# Reading the interface of a minibinder for an SMI1/KNR4 family protein

The target, an SMI1/KNR4 family protein: MTSEPPYADRFLGEFRELEHGNPDGPSLIAAVRSEGHPYEADLVRYLRAGSVLAATGSAVYDFLSPTGEFIDGLHLLTDGEWFWHTDLAHYVERYHVPVDDRFVDHARHRGWIPPQLCDDQLMQIADTLFPGDEA

The starting minibinder, 94 residues long: RIPPFFKDKNFISIFPDKEYGLIAKVRDKNGNKSEDYIPIEDYSEDIKILEAELIDNFWKVVIEAKDYIYILIFKEEDGKFKLDAVEREPKKLQ

Predicted complex (target, then binder):
């Protein structure tokens, strides 16, 4: 039962409605809440402070907004152990969308400050996630 | 398959390089790879990508590194992206 890669369940916000999500994932619409947890502001700040592992040339827009509000460029962020996209913080802040409790506990234990990753760590993570024509 | 969400996307990553400043690694949506070096005077392991856009056949990437903001243009030549232009500006003071 543990033959999966280390990062198999460490991607946050893999909602089925989002192009960069997971078609087999949970519903973003169903995840909307009327209010957030007491730690919401800390969580949003943590998510926005993630390291950019890869940047796309695409923009991401608020799927739930009737006007399609612009959020940011679509980038993959990490704290070294967990991964998410630039729009997740927006959905947490605006729509109180919950995230994995294991991630919340992880971020809380770090004092709501993501670690500063050395660039060898980021390169190794990128090589693991985006293997190319390997040597 | 952990990384399939980026499989069909164009993306760029930028890392420090001990000898030449920074290295940019580009992957197009078809899986083709290219890389090029970005010689900068104020080498820093603490870089931050502020903006990235793929416009037709070039990447425009804005990074913050140490005391400067760098605007980088990578242009496609023969199926590979190569650094075409670098501008820098001091970071604005508060």
């Amino acid at each position: 039962m543990t033959s999966e890669p280390p990062y198999a369940d460490r991607f946050l916000g893999e909602f089925r409605e989002l192009e960069h999500g997971n078609p087999d994932g949970p519903s973003l619409i169903a995840a909307v809440r009327s209010e957030g947890h007491p730690y919401e502001a800390d969580l949003v700040r943590y998510l926005r402070a993630g390291s950019v592992l890869a940047a796309t040339g695409s923009a991401v827009y608020d799927f739930l907004s009737p006007t399609g509000e612009f959020i940011d460029g679509l980038h993959l962020l990490t704290d070294g152990e967990w991964f998410w996209h630039t729009d997740l913080a927006h959905y947490v802040e605006r729509y109180h969308v919950p995230v994995d409790d294991r991630f919340v506990d992880h971020a809380r234990h770090r004092g709501w400050i993501p670690p500063q990753l050395c660039d060898d760590q980021l390169m190794q993570i990128a090589d693991t996630l985006f293997p190319g024509d390997e040597a | 398959r952990i990384p399939p969400f980026f499989k069909d996307k164009n993306f760029i990553s930028i890392f420090p390089d001990k000898e030449y400043g920074l290295i940019a690694k580009v992957r197009d949506k078809n899986g083709n790879k290219s890389e090029d070096y970005i010689p900068i005077e104020d080498y820093s392991e603490d870089i931050k990508i502020l903006e990235a856009e793929l416009i037709d056949n070039f990447w425009k990437v804005v990074i913050e590194a140490k005391d400067y903001i760098y605007i980088l243009i990578f242009k496609e030549e023969d199926g590979k992206f190569k650094l075409d232009a670098v501008e820098r500006e001091p970071k604005k003071l508060q």

The target site includes a strand running from V52 to T56, further strand residues H75, L76 and H85, and a helix bearing nonpolar L122, M123 and A126 between acidic D119 and D127. Loops add H20, G57 and F130. The starting binder pairs its first strand with the target's backbone at A55 and rests its first helix nearby.

All structures and binding outcomes here are computational estimates, and none has been measured. Each variant is built from the incumbent, the best design so far, and compared with it.

## 1. I12→V, K25→R and W59→F

What do I12→V, K25→R and W59→F do to binding? It is predicted to strengthen, and this variant becomes the incumbent.

On the binder's second strand, K25 only grazes target M123, whereas R25 packs against it and forms a salt bridge with target D127. The smaller V12 and F59, on the first and fifth strands, keep their predecessors' contacts with target A55, T56 and G57. Arginine's reach toward the acidic helix is a plausible source of the gain, but the three substitutions are not separated.

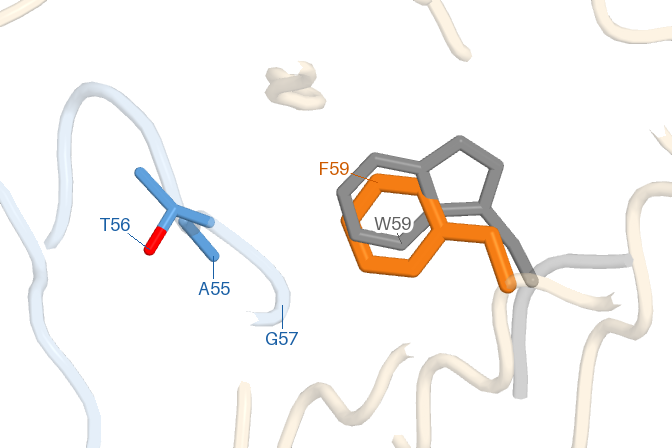
W59→F is shown near target A55, T56 and G57, with the old side chain gray, the new one orange and target residues blue. Dashes in these pictures mark polar contacts in a single prediction; a bond that most other predictions lack is treated as absent in the text.

## 2. V12→F

Would the V12→F variant bind better or worse than the incumbent? Worse, by prediction, so V12 stays.

Phenylalanine keeps the backbone hydrogen bond to target A55 but loses valine's packing there. Binder F6 and F11 also lose contact with target T56. Since both isoleucine and valine fit, the ring is probably too bulky for this closely paired stretch of strand.

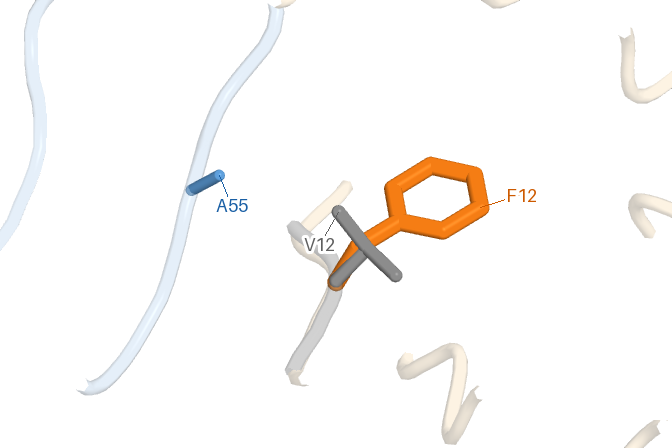
V12→F is shown beside target A55.

## 3. I49→L, A52→L and E53→L

Would I49→L, A52→L and E53→L tighten or loosen the grip on the target? They are expected to loosen it, and none is kept.

All three lie on the binder's fourth strand. Position 49 keeps target V52 but gives up A55, which the enlarged position 52 now contacts, while position 53 loses its faint touch on target G57. Binder F11, V12 and P16 each lose packing, and binder D17 approaches the like-charged target D120. The reshaped fourth strand may be unsettling the first.

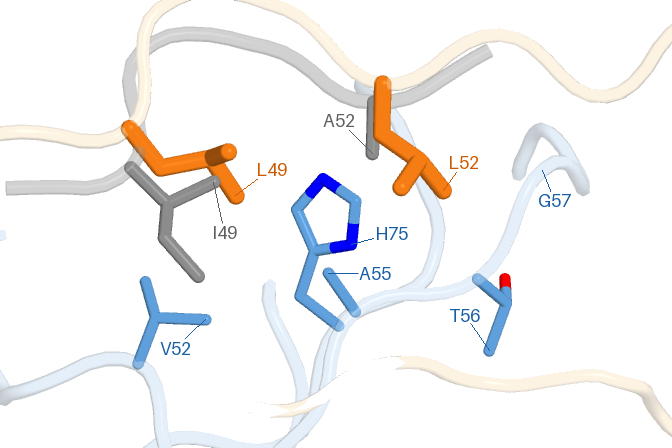
A52→L and I49→L appear with target V52, A55, T56, G57 and H75.

## 4. F5→S, F6→L and R25→V

Weaker or stronger: the binder with F5→S, F6→L and R25→V? Neither, as computed, and the incumbent stays.

In the binder's first helix, S5 gives up target F11 and L76, keeps H20 and hydrogen-bonds to H85. Binder L6 holds target A54 and F130 but loses T56 and L76, and V25 loses both of arginine's contacts. The new hydrogen bond, along with fresh packing of binder P3 on target F130, may offset these losses.

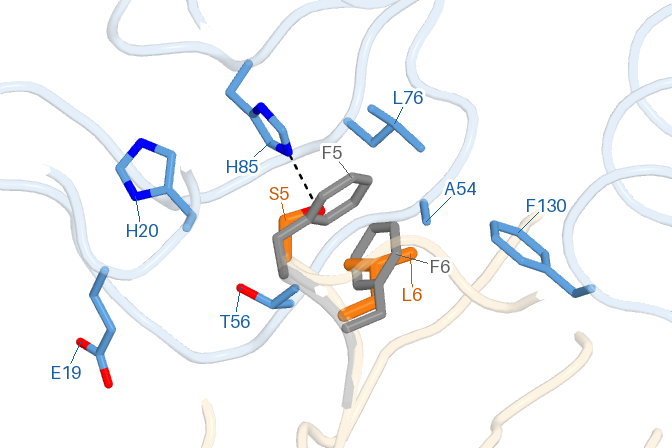
F6→L and F5→S are drawn among target residues including H20, T56, L76, H85 and F130.

## 5. S13→N, F15→S and E53→D

What follows for binding from S13→N, F15→S and E53→D? It becomes far weaker in the prediction, and the variant is dropped.

On the binder's first strand, F15 covers target L122, M123 and A126, while serine scarcely reaches A126. Binder N13 retains the hydrogen bond to the backbone of target L53 and adds contact with F130. Binder D53 makes no lasting contact, and V12 loses its packing on target A55. Uncovering the nonpolar helix face is the likeliest cause, though this variant cannot isolate it.

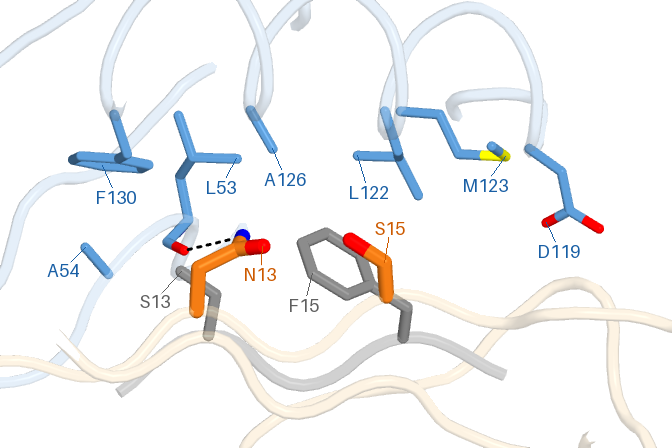
S13→N and F15→S appear with target residues including L53, L122, M123, A126 and F130.

## 6. F15→D

Does F15→D make a better or worse binder than the incumbent? A far worse one is predicted, so F15 stays.

The variant cannot be placed reliably on the target, leaving no new contacts to read. This time the substitution stands alone. Aspartate removes the ring that covers target L122, M123 and A126, and brings a negative charge toward an already acidic helix. Both effects probably count against it.

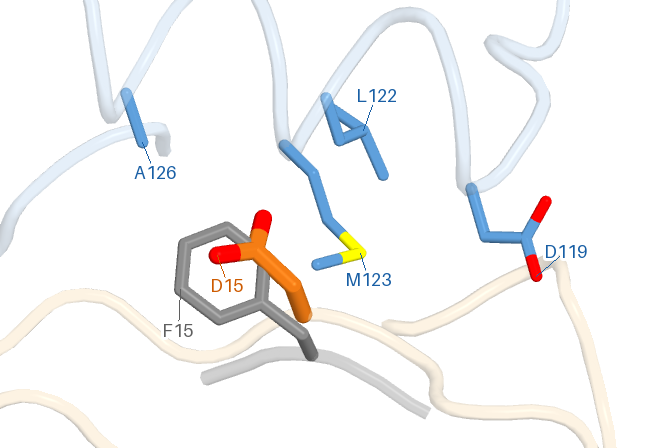
F15→D is shown with target D119, L122, M123 and A126.

## 7. F6→Y

Would F6→Y tighten or loosen the hold? The modelled hold tightens, and Y6 joins the incumbent.

This first-helix ring still packs against target T56, L76 and F130, though no longer A54, and its new hydroxyl hydrogen-bonds to target H85. Binder I2 and P3 also gain contact with target F130. Near target D119, binder P16 loses its packing and the like-charged binder D17 draws closer. Tyrosine seems to suit a largely nonpolar pocket with a histidine at its edge.

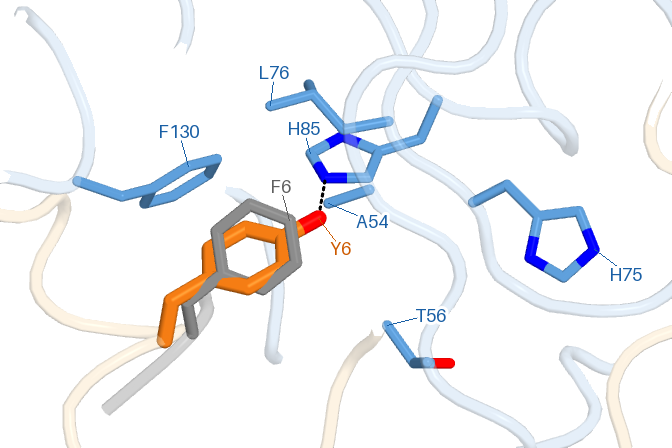
F6→Y is drawn among target A54, T56, H75, L76, H85 and F130.

## 8. R25→Y

Is the binder weaker or stronger with R25→Y? Weaker, by computation, so R25 remains.

Tyrosine preserves the second strand's packing on target M123 but cannot form the salt bridge to D127. Binder K33 takes up that bridge while leaving target G132, and binder I2 gains a backbone hydrogen bond with target L129. Arginine may be useful because it supplies packing and charge together. Variant 4 loses both at no net cost, however, so their value seems to depend on the accompanying substitutions.

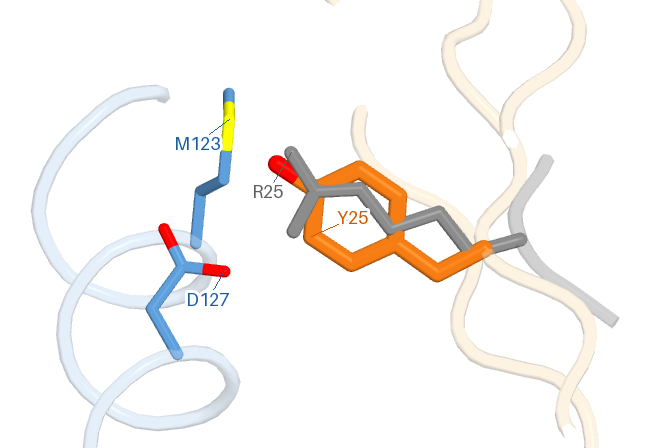
R25→Y is shown beside target M123 and D127.

## 9. Y6→Q, R25→D and R27→K

How does binding respond to Y6→Q, R25→D and R27→K? It is predicted to become far weaker, and nothing is carried forward.

No dependable bound arrangement emerges, so any explanation rests on the old contacts. Glutamine removes the binder's ring from target T56, L76 and F130, and aspartate at position 25 would face the like-charged target D127. Binder R27, on the second strand, only brushes target P131 and seems a less likely cause.

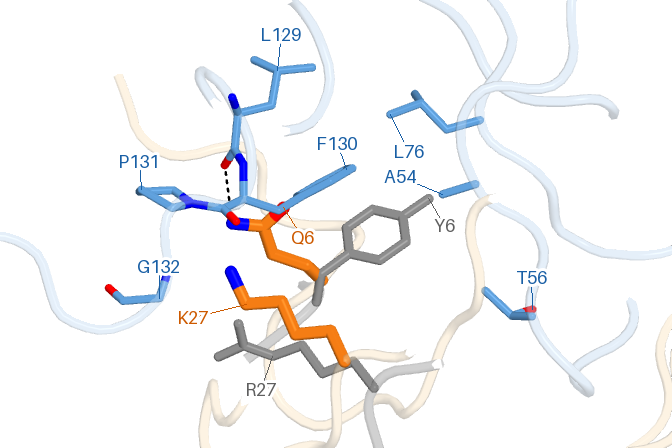
Y6→Q and R27→K appear with target residues including T56, L76, F130 and P131.

## 10. P4→I, D8→K and S13→N

Would a variant with P4→I, D8→K and S13→N bind better or worse? About the same is expected, and the incumbent is unchanged.

Binder positions 4, in the first helix, and 8, in a loop, have no persistent target contact before or after. Binder N13 makes serine's hydrogen bond to the backbone of target L53. Elsewhere, binder K9 gains a hydrogen bond to target S58, while binder P3 and F11 lose some packing. Tolerance of asparagine here supports blaming F15→S in variant 5.

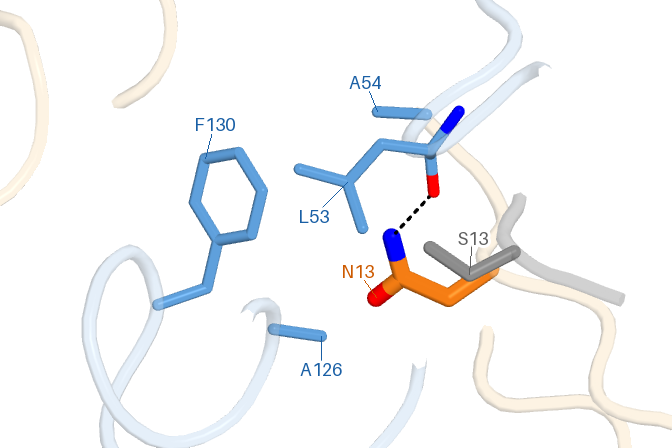
S13→N is shown with target L53, A54, A126 and F130.

## 11. E53→K

Does E53→K tighten or loosen the grip? Likely neither, according to the prediction, so E53 stays.

Either side chain on the binder's fourth strand merely skims target G57. Binder I2 gains a backbone hydrogen bond with target L129, without evident benefit. Reversing the charge probably matters little because this position has no charged partner.

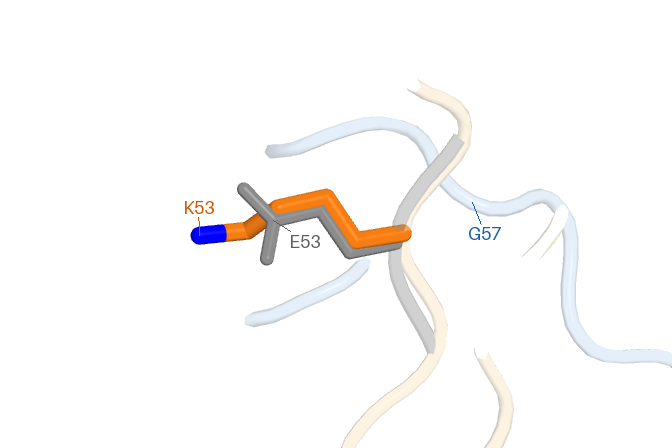
E53→K is drawn near target G57.

## 12. K33→L

Weaker or stronger: the binder carrying K33→L? Neither, as modelled, and K33 is retained.

On the binder's third strand, lysine lies against target G132, which leucine hardly reaches. Binder I23 meanwhile gains packing on target M123. The loop contact may be worth little, or the two changes may cancel.

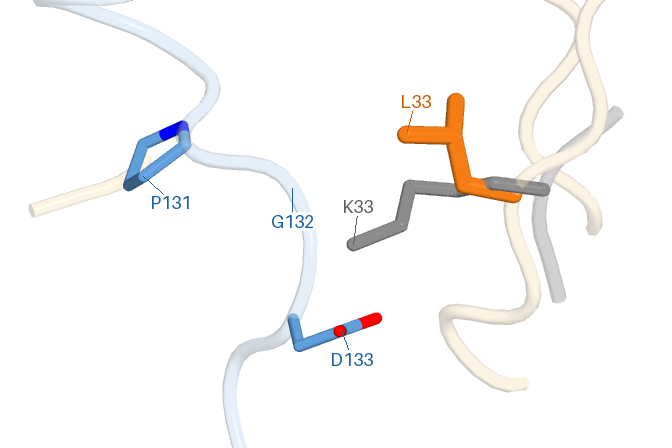
K33→L appears beside target P131, G132 and D133.

## 13. E45→Q, A52→F and L54→N

What consequence do E45→Q, A52→F and L54→N have? Computed binding weakens, and all three are discarded.

In a binder loop, Q45 removes a negative charge near target D119 but loses a backbone hydrogen bond to Q116 and packing on C118. On the binder's fourth strand, F52 gains packing against target V52, A55 and H75. Binder N54 still hydrogen-bonds to target G57, though no longer backbone to backbone. Binder R25 and K33 also lose packing. These scattered losses may outweigh whatever the ring adds.

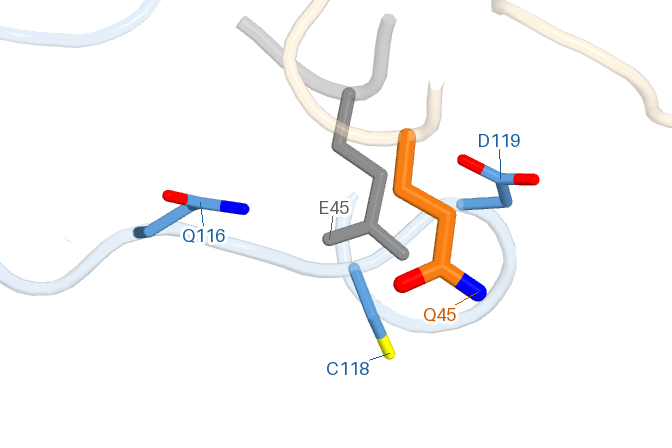
E45→Q is shown with target Q116, C118 and D119.

## 14. P16→K

Would the P16→K variant bind better or worse than the incumbent? It is predicted to bind worse, so P16 stays.

On the binder's first strand, proline only grazes target D119, whereas lysine gives it a salt bridge, a backbone hydrogen bond and packing. However, binder Y43 loses its hydrogen bond to that aspartate, and binder R25 loses packing on target M123. These contacts do not clearly explain the result. Proline's rigidity may help shape the strand beside binder F15.

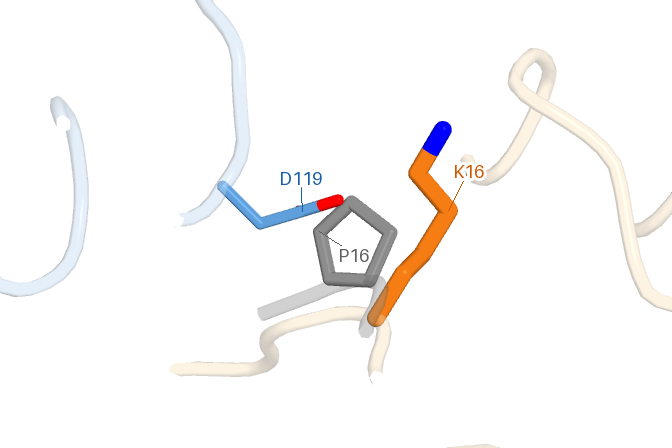
P16→K is drawn beside target D119.

## 15. F5→Y, Y6→K and R27→E

Would F5→Y, Y6→K and R27→E tighten or loosen the hold? They loosen it greatly in the prediction, and the incumbent stands.

The variant's placement is too uncertain to assign contacts. In the incumbent, F5 rests against target E19, H20 and L74, and R27 just reaches target P131. Lysine at binder position 6 would put a charge where tyrosine meets target L76 and F130. That is a plausible cause, as in variant 9, although both variants also alter position 27.

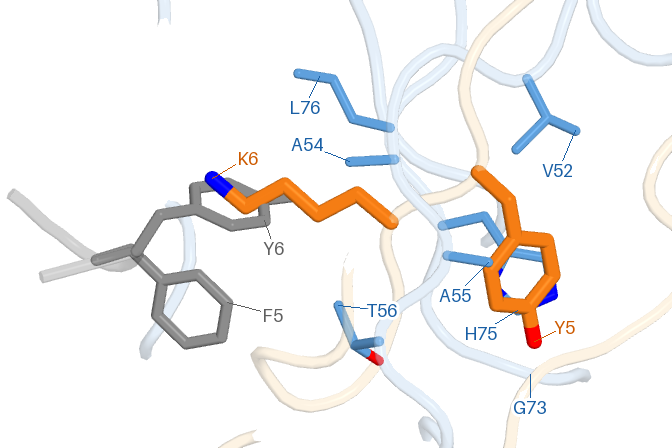
F5→Y and Y6→K are shown with the variant laid onto the earlier design's pose, near target residues including A54, T56, H75 and L76.

## 16. Y43→F

Is binding weaker or stronger with Y43→F? Neither is predicted, and Y43 stays.

Removing the hydroxyl from this binder loop residue removes its hydrogen bond to target D119, and phenylalanine makes no lasting contact. The bond apparently adds little, perhaps because water can satisfy the aspartate equally well.

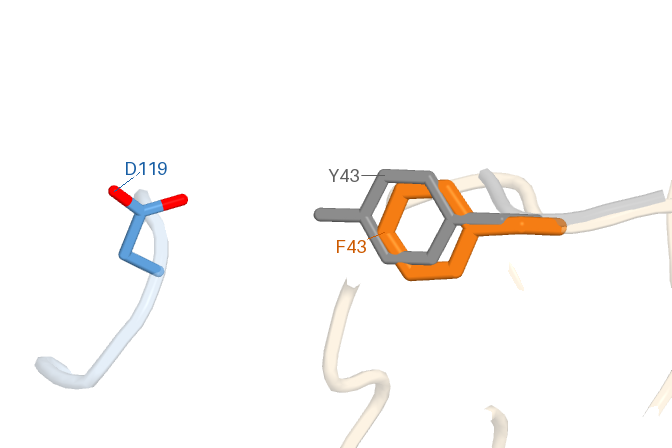
Y43→F appears near target D119.

## 17. I2→V, P3→A and S13→M

What do I2→V, P3→A and S13→M do to binding? It is computed to strengthen, and all three enter the incumbent.

On the binder's first strand, M13 trades a hydrogen bond to the backbone of target L53 for packing on A54 and F130. In the first helix, binder V2 keeps target F130 and adds target F11, while binder A3 gives up most of proline's contact with target L129 and F130. Binder R1 gains contact with target N22. Methionine plausibly suits its nonpolar surroundings better than serine does, but the helix substitutions may contribute too.

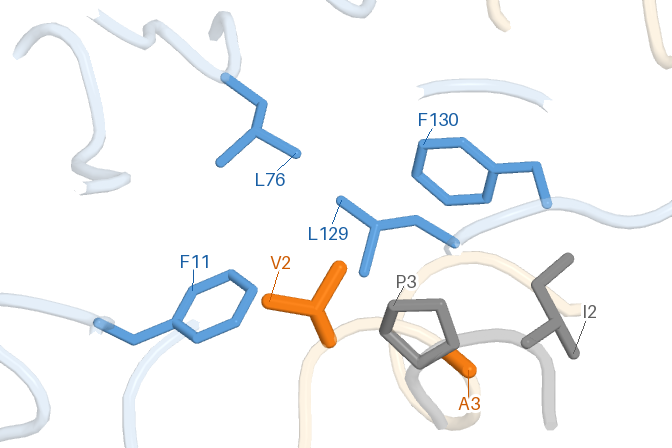
I2→V and P3→A are shown with the old binder laid onto the new pose, near target F11, L76, L129 and F130.

## The resulting design

The best design overall is variant 17: RVAPFYKDKNFVMIFPDKEYGLIARVRDKNGNKSEDYIPIEDYSEDIKILEAELIDNFFKVVIEAKDYIYILIFKEEDGKFKLDAVEREPKKLQ

It carries I2→V, P3→A, F6→Y, I12→V, S13→M, K25→R and W59→F. It is predicted to bind far better than the starting design, and its interface is modelled with confidence.

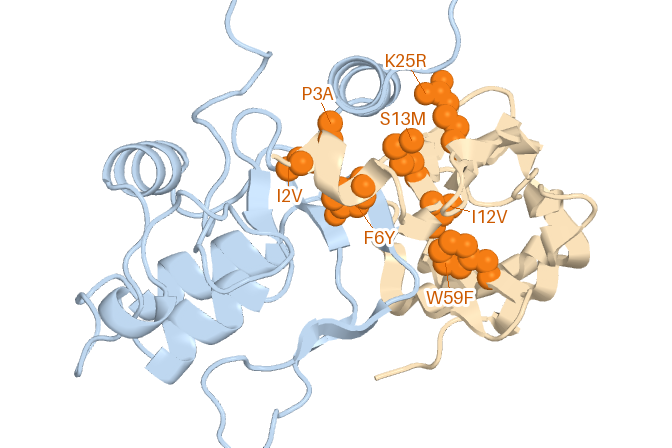
The whole final complex shows the target in pale blue and the binder in pale orange, with side chains that differ from the start as orange spheres.

## What this target wants from a binder

The predictions favor a first strand that pairs with target A55 and presents nonpolar side chains. Binder F11 and M13 meet target A54 and F130, position 12 suits a compact branched residue, and binder F15 covers target L122, M123 and A126. Binder I49 and F59 extend the packing along the target from V52 to G57.

At binder position 6, the predictions favor tyrosine, which combines packing with a hydrogen bond to target H85 and is the only gain traced to a single substitution. At position 25, arginine is preferred to tyrosine opposite target M123 and D127. Neither preference is absolute, since leucine at 6 and valine at 25 are tolerated together with serine at 5.

The predictions argue against small polar or acidic residues at binder position 15, phenylalanine at 12 and lysine at 16. Glutamine or lysine at 6, aspartate at 25 and bulky residues at 52 are also suspect, though they appear only in combinations. Positions 4, 8, 33, 43 and 53 each accept a change with little predicted effect. An added contact is best judged by whether the packing around it survives.